# Shaping a nanobody against a Coriobacteriia toxin

The surface this nanobody covers on a Coriobacteriia toxin combines charged helical stretches, a strand bearing hydrophobic side chains, and loops with exposed backbone. Every structure and binding verdict here is computed, and none has been checked by experiment.

Target sequence: MPDKVAERWKIEAVLALVRAVPYERFVIAGLGNPQGKTRRFMQLVGFGGRQVHETVCGLRVSDYSAGPLPDDKGRPHDVWVFGTYVPAFEVYVKLAVFFSSGSAQAVCVSFHEAEYRLSYPYRREVPKLV

Starting nanobody: EVQLVESGGGLVQAGGSLRLSCAASGFTFDVLWSGWYRQAPGKQRVVVASIFRSGNTYYANSVKGRFTISRDNAKNTVYLQMNSLKPEDTAVYYCARLDKSEDISSVSWGQGTQVTVSS

A model of the two together, with the target as the first chain:
């Protein structure tokens, strides 16, 4: 498991690609499933797709938790796990980032309340949420 | 270290208005969102409103149309304008914000200001 921590420069590259994806090409998976964690969480916190996109574009290396990992639903692109915060919640964020047809693509595979505290290999110790 | 100080709370009659301020001091990183929370006696602290770096806002359903969050970046201050106040708005109001850098992601909280709405 320790061998799965990505190098900082790879995480920086992934996040640079994510920030290069305009909202129009930013996909949020699972919105068609009313029982899905992402859809329910977005409704709970009042986020539309633009707020999710802004949150994802605000991710930093300090938010990296795990990856690259195989997609647990067999999609062809590895996923990257981050954690961040929206008011009142630590948020689990899972992203797939790749090139297709000459442009960067990003899929937000998961965006929901973290069920357990995430580990952050590149974060300095910081005050916890109250 | 960021310090947040709330002010502007007090006692007001139902239907009245208050304006809360949250002034930040200390070291500042990239502020991704600022927000207001409230905690009524015996209840959990809940989000009231938030404002993102882009200016996008969120409001709890119970305050939509009555409360407005805003900010003044030059004064490093976030405001909550509370209109048409109801007794159910009685709570301690806290501000919070998320600061980020390449090696920090940190939420800071104020100590709270009491708002009491009498009928």
């Amino acid at each position: 498991m320790p061998d799965k921590v990505a190098e900082r420069w790879k995480i920086e590259a992934v996040l640079a690609l994510v920030r290069a994806v305009p909202y129009e090409r930013f996909v949020i998976a699972g919105l068609g499933n009313p029982q899905g964690k992402t859809r329910r969480f977005m409704q709970l916190v009042g986020f539309g797709g633009r707020q999710v996109h802004e949150t994802v574009c605000g991710l930093r290396v300090s938010d990296y938790s795990a990856g690259p990992l195989p997609d647990d639903k067999g999609r062809p692109h590895d996923v990257w796990v981050f954690g961040t915060y929206v008011p009142a919640f630590e948020v689990y964020v899972k992203l797939a980032v790749f090139f297709s047809s000459g442009s960067a693509q990003a899929v937000c595979v998961s965006f929901h309340e973290a069920e357990y505290r995430l580990s952050y290999p590149y974060r300095r110790e910081v005050p916890k949420l109250v | 270290e960021v310090q947040l100080v709330e002010s502007g709370g007090g006692l007001v009659q139902a239907g009245g208005s208050l304006r809360l301020s949250c002034a930040a001091s200390g070291f500042t990183f990239d502020v991704l969102w600022s927000g207001w929370y409230r905690q009524a006696p015996g209840k959990q602290r809940v989000v009231v409103a938030s404002i993102f770096r882009s200016g996008n806002t969120y409001y709890a359903n119970s305050v939509k149309g009555r409360f407005t969050i805003s900010r003044d970046n030059a004064k490093n201050t976030v405001y909550l304008q509370m209109n048409s106040l109801k007794p159910e708005d009685t709570a301690v109001y806290y501000c919070a914000r998320l600061d980020k850098s390449e090696d920090i992601s940190s939420v800071s909280w104020g100590q709270g200001t009491q708002v009491t709405v009498s009928s």

Residues are numbered sequentially along each chain, without an antibody scheme. Each candidate makes its swaps in the baseline, the best nanobody so far.

## Asn56 to His and Lys100 to Thr

Problem: Does binding survive Asn56 to His in CDR2 and Lys100 to Thr in CDR3 intact?

Solution: No, it is predicted to weaken. Asn56 hydrogen-bonds to target Glu54, which histidine only grazes. Lys100 forms a salt bridge with target Asp63 and a hydrogen bond with target Thr84, and the short, neutral threonine keeps neither. Either swap could be responsible.

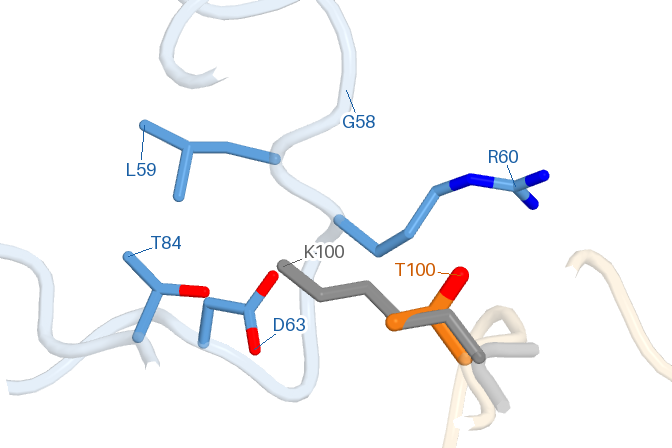
Lys100 to Thr, with the old side chain gray, the new one orange, and target residues including Arg60, Asp63 and Thr84 blue. The close-ups each come from a single predicted structure, whose polar contacts are dashed; the text goes by what most predictions agree on, which may be fewer bonds.

## Leu32 to Phe and Lys100 to Arg

Problem: Do Leu32 to Phe in CDR1 and Lys100 to Arg bring stronger binding than the baseline's?

Solution: No, predicted binding weakens sharply, and no reliable complex emerges. Leu32 only brushes target Gly58 and Arg60. Arginine keeps lysine's charge, but its broader tip may fit poorly beside target Asp63, although this pair cannot isolate that effect.

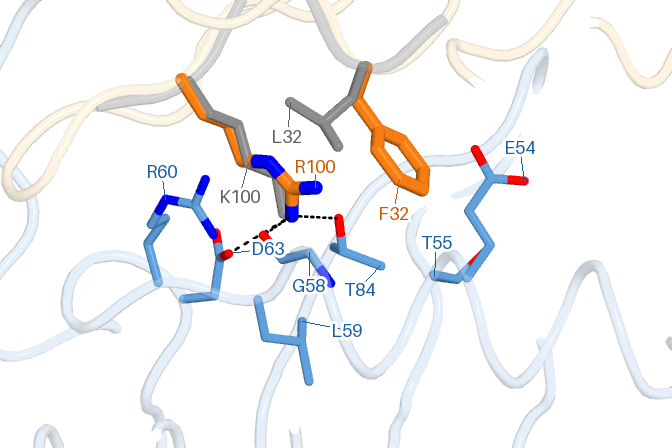
Leu32 to Phe and Lys100 to Arg near target Glu54, Thr55, Arg60 and Asp63.

## Ser101 to Gln

Problem: Following Ser101 to Gln in CDR3, how does the binder compare with the baseline?

Solution: It is predicted to bind worse. Binder residues 101, 102 and 104 all lose backbone hydrogen bonds with target Ser62, suggesting that the longer side chain shifts the loop. New packing against target Pro87 and Pro127 does not appear to compensate.

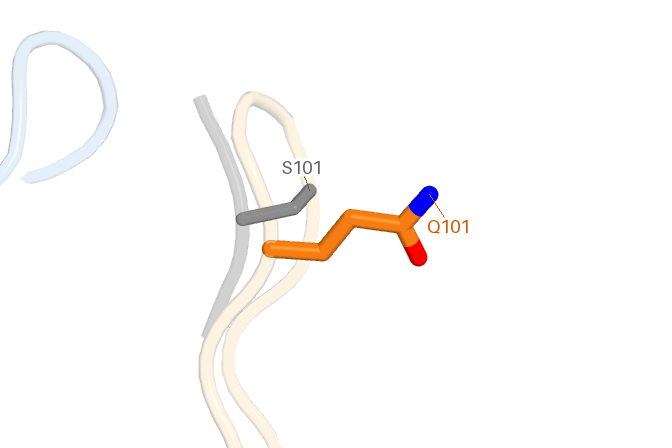
Ser101 to Gln, with no target residue near enough to draw.

## Asp30 to Trp and Leu32 to Phe

Problem: Would you expect Asp30 to Trp and Leu32 to Phe, both in CDR1, to help engage the target?

Solution: No, they are expected to hinder engagement. Phe32 gains contact with target Glu54 and Thr55, but Trp30 cannot replace aspartate's salt bridge to target Arg60. The lost charge pair plausibly outweighs the added packing.

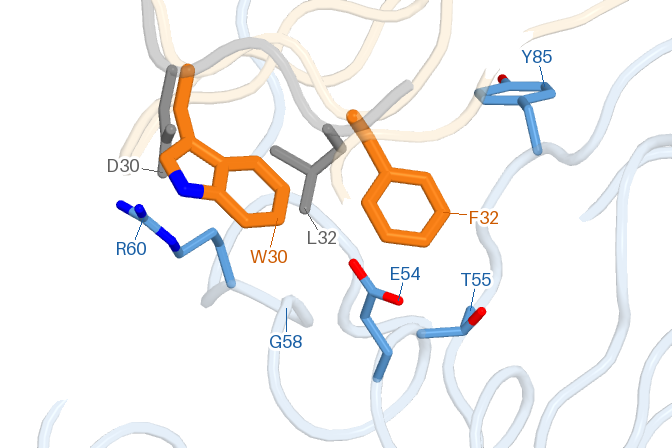
Asp30 to Trp and Leu32 to Phe near target Glu54, Thr55 and Arg60.

## Glu102 to Leu

Problem: In your view, is Glu102 to Leu in CDR3 a gain or a loss?

Solution: Seemingly a large loss in predicted binding, with no dependable placement on the target. Glu102 bonds backbone to backbone with target Ser62, as leucine could in principle, so that contact does not explain the result. Losing a negative charge near target Arg8 may matter.

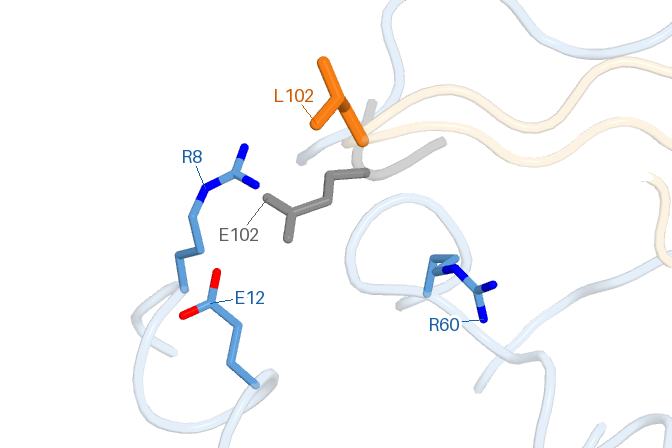
Glu102 to Leu beside target Arg8, Glu12 and Arg60.

## Tyr58 to Asn

Problem: Does binding survive Tyr58 to Asn in CDR2 intact?

Solution: Yes, and it is predicted to improve greatly. Tyrosine rests against target Gly46, whereas asparagine hydrogen-bonds to the backbone of target Val45 and Gly46. A compact amide apparently suits this exposed backbone better than a ring. This candidate becomes the baseline.

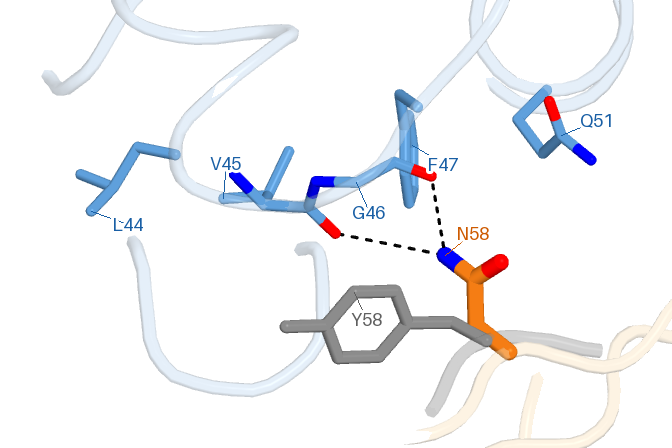
Tyr58 to Asn beside target Val45, Gly46 and Phe47.

## Asp103 to Gly and Ser106 to Gly

Problem: Do Asp103 to Gly and Ser106 to Gly in CDR3 bring about stronger binding?

Solution: No, modelled binding falls steeply, leaving the bound arrangement uncertain. Asp103 holds target Arg124 through packing, a salt bridge and a backbone hydrogen bond, while Ser106 skims target Glu125 and Pro127. Two glycines may leave the loop too flexible to keep its shape.

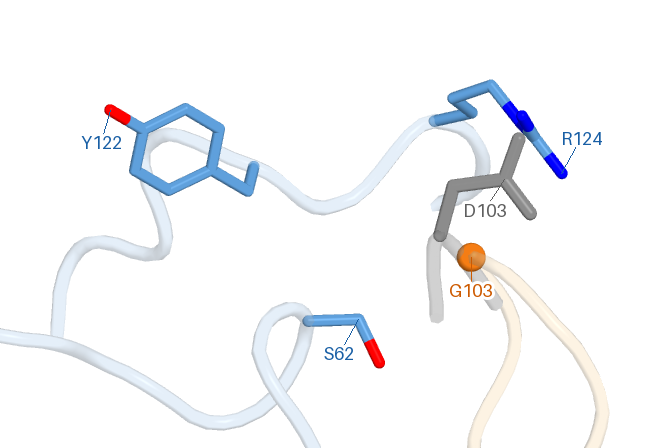
Asp103 to Gly near target Ser62, Tyr122 and Arg124.

## Ser54 to Arg and Ser105 to Trp

Problem: After Ser54 to Arg in CDR2 and Ser105 to Trp in CDR3, how does binding compare?

Solution: It is predicted to be far worse, with no trustworthy complex to inspect. In the baseline, binder Ser54 hydrogen-bonds to target Glu54, and Ser105 to target Asp63. Either bulky replacement might crowd a site where a small hydroxyl fits, even though arginine offers a complementary charge.

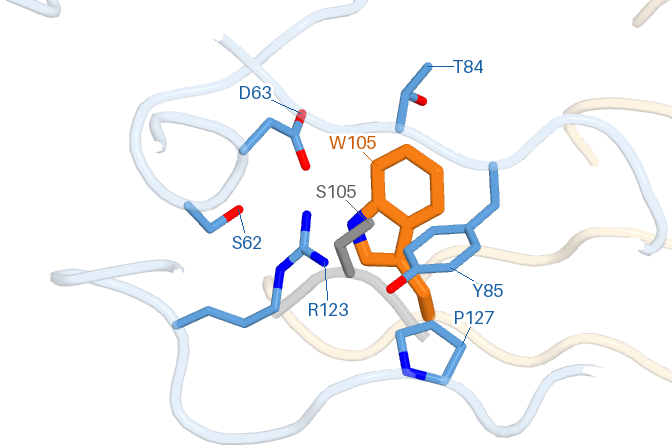
Ser105 to Trp among target Asp63, Tyr85, Arg123 and Pro127.

## Trp33 to Leu and Asp103 to Tyr

Problem: Would you expect Trp33 to Leu in CDR1 and Asp103 to Tyr to help?

Solution: Yes, the prediction is that they help, and both enter the baseline. Leu33 gives up tryptophan's hydrogen bond and most of its packing along target Tyr85 to Pro87. Tyr103 loses the salt bridge to target Arg124 but retains the packing and backbone bond.

Meanwhile, binder Leu32, Val47 and Phe52 gain contact with target Gly58, Val45 and Gln51, respectively. The nanobody may settle more comfortably overall, but neither swap can take the credit alone.

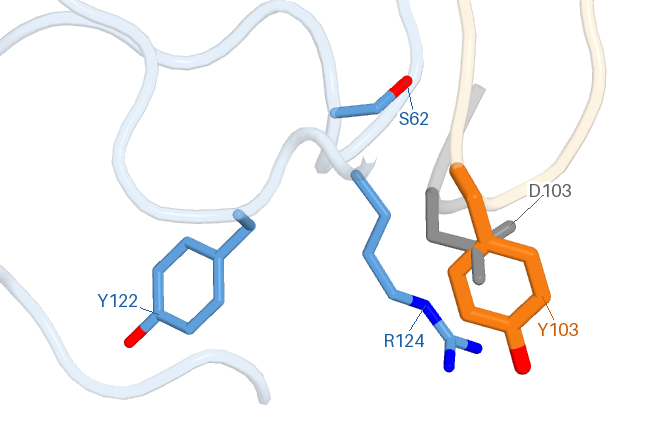
Asp103 to Tyr near target Ser62, Tyr122 and Arg124.

## Leu33 to Tyr

Problem: Would you call Leu33 to Tyr a gain or a loss?

Solution: A loss, by prediction. Leucine only grazes target Pro87, while tyrosine lies against both it and target Phe47. However, binder Asn58 loses its own contact with that phenylalanine, so the ring may disturb a more useful interaction.

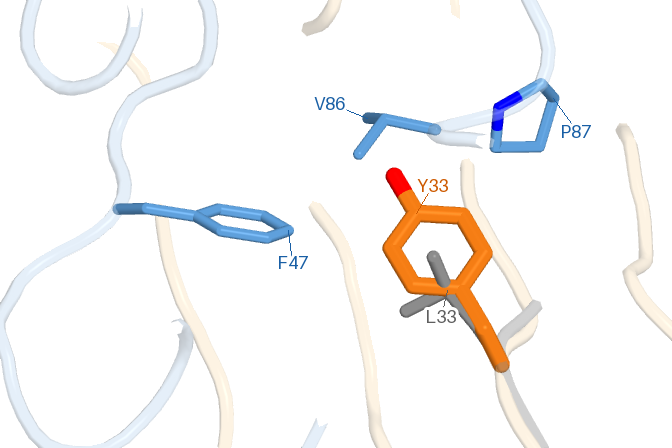
Leu33 to Tyr beside target Phe47, Val86 and Pro87.

## Tyr103 to Thr and Ile104 to Val

Problem: Does binding survive Tyr103 to Thr and Ile104 to Val in CDR3 intact?

Solution: Yes, computed binding is about the same, and the baseline stays. Threonine preserves the packing and backbone bond with target Arg124, suggesting that the ring is dispensable. The shorter Val104 loses isoleucine's contact with target Val126, at no evident net cost.

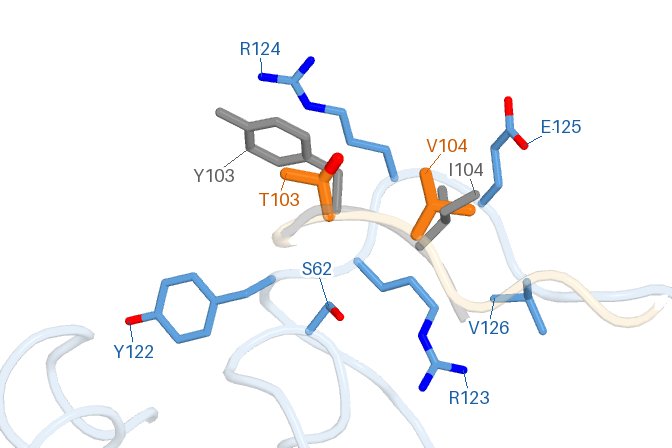
Tyr103 to Thr and Ile104 to Val near target Ser62, Arg124 and Val126.

## Arg53 to Pro

Problem: Does Arg53 to Pro in CDR2 bring stronger binding than the baseline's?

Solution: Yes, stronger binding is predicted, and the swap is kept. Arg53 places a positive charge near target Arg60. Proline scarcely meets target Glu54, so the benefit probably comes from relieving repulsion, perhaps also from stiffening the loop. Binder Leu33 additionally gains packing against target Val86.

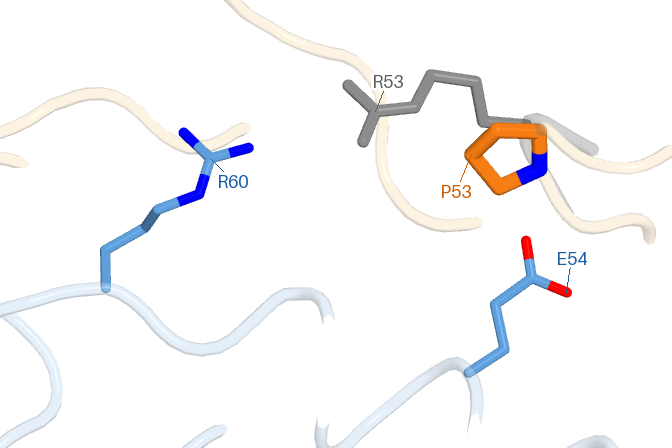
Arg53 to Pro near target Glu54 and Arg60.

## Thr57 to Ser

Problem: Following Thr57 to Ser in CDR2, how does the binder compare?

Solution: It is predicted to bind comparably, so Thr57 stays. Both residues hydrogen-bond to target Gln51 through their backbone, which probably explains why threonine's methyl group matters little.

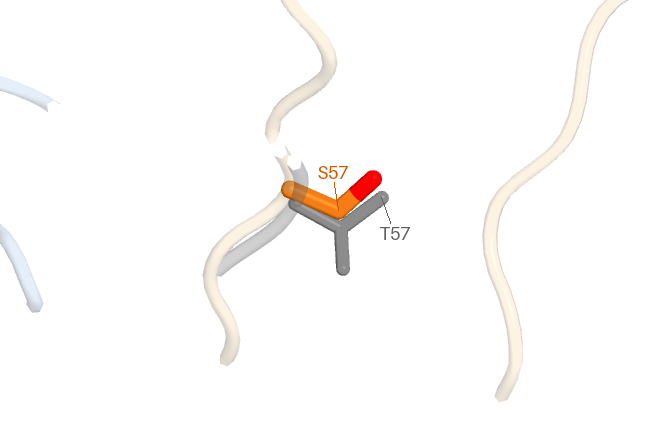
Thr57 to Ser, with no target residue within drawing range.

## Pro53 to Arg and Ser105 to Gln

Problem: Would you expect Pro53 to Arg and Ser105 to Gln to help engagement?

Solution: No, they are predicted to hinder it. Gln105 keeps the hydrogen bond to target Asp63 and adds packing against target Arg123 and Pro127, but binder Leu33 and Lys100 each lose some packing. Arg53 again sits near target Arg60, a likely penalty given the earlier single swap. Glutamine's own effect remains unresolved.

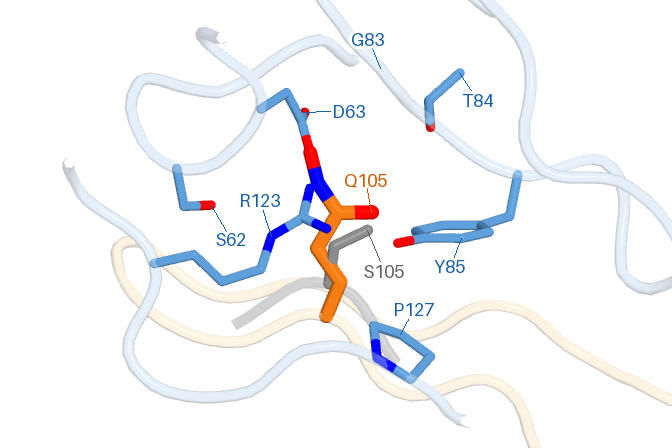
Ser105 to Gln among target Asp63, Tyr85, Arg123 and Pro127.

## Leu33 to Phe

Problem: Is Leu33 to Phe, in your view, a gain or a loss?

Solution: Seemingly a loss in modelled binding. The ring trades contact with target Val86 for target Phe47, while binder Asn58 loses its packing there and its hydrogen bond to target Val45. As with tyrosine, an aromatic side chain appears to compete with Asn58.

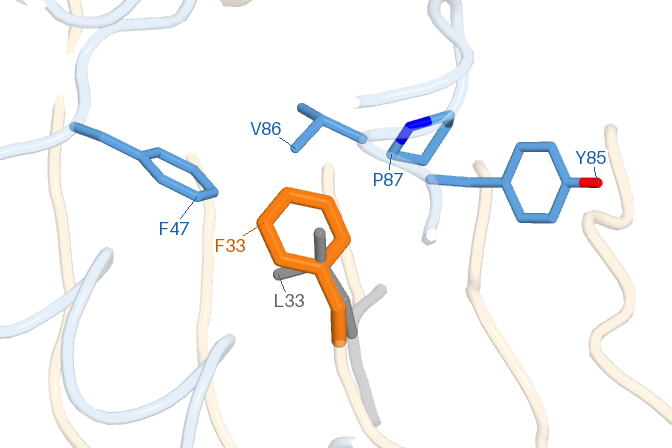
Leu33 to Phe beside target Phe47, Tyr85, Val86 and Pro87.

## What this target wants

The best design carries Trp33 to Leu, Arg53 to Pro, Tyr58 to Asn and Asp103 to Tyr. Its predicted binding is far better than the starting nanobody's, and its interface is modelled with confidence.

Final nanobody: EVQLVESGGGLVQAGGSLRLSCAASGFTFDVLLSGWYRQAPGKQRVVVASIFPSGNTNYANSVKGRFTISRDNAKNTVYLQMNSLKPEDTAVYYCARLDKSEYISSVSWGQGTQVTVSS

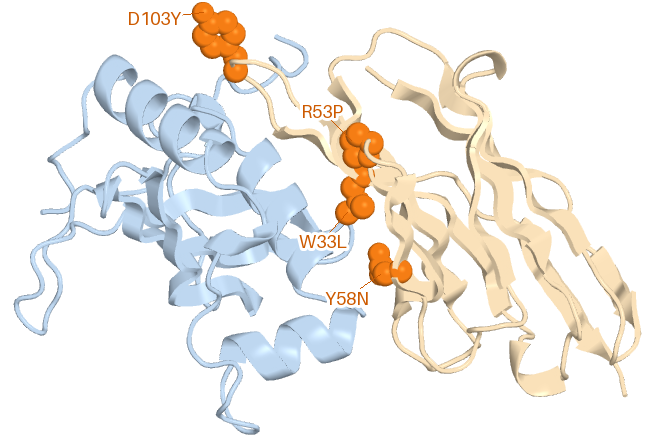
The final complex, with the target pale blue, the binder pale orange and the side chains that differ from the start as orange spheres.

The predictions favor a small amide at binder position 58, against the target backbone around Val45, and leucine over an aromatic ring at binder position 33. They favor proline over arginine at position 53, near target Arg60. They also support keeping binder Asp30, Lys100 and Glu102, which in the final model pair with target Arg60, Asp63 and Arg8, respectively, although only Glu102 is varied alone.

Small polar side chains appear to suit binder positions 54, 56, 101 and 105, while binder Tyr37, Leu98, Val107 and Trp109, never varied, cover the target from Tyr85 to Ala88. Binder positions 57 and 103, which bond through their backbone, tolerate some change. The predictions discourage paired glycines in CDR3, bulky replacements for the binder's hydrogen-bonding serines, and extra packing gained at the expense of a well-placed neighbor.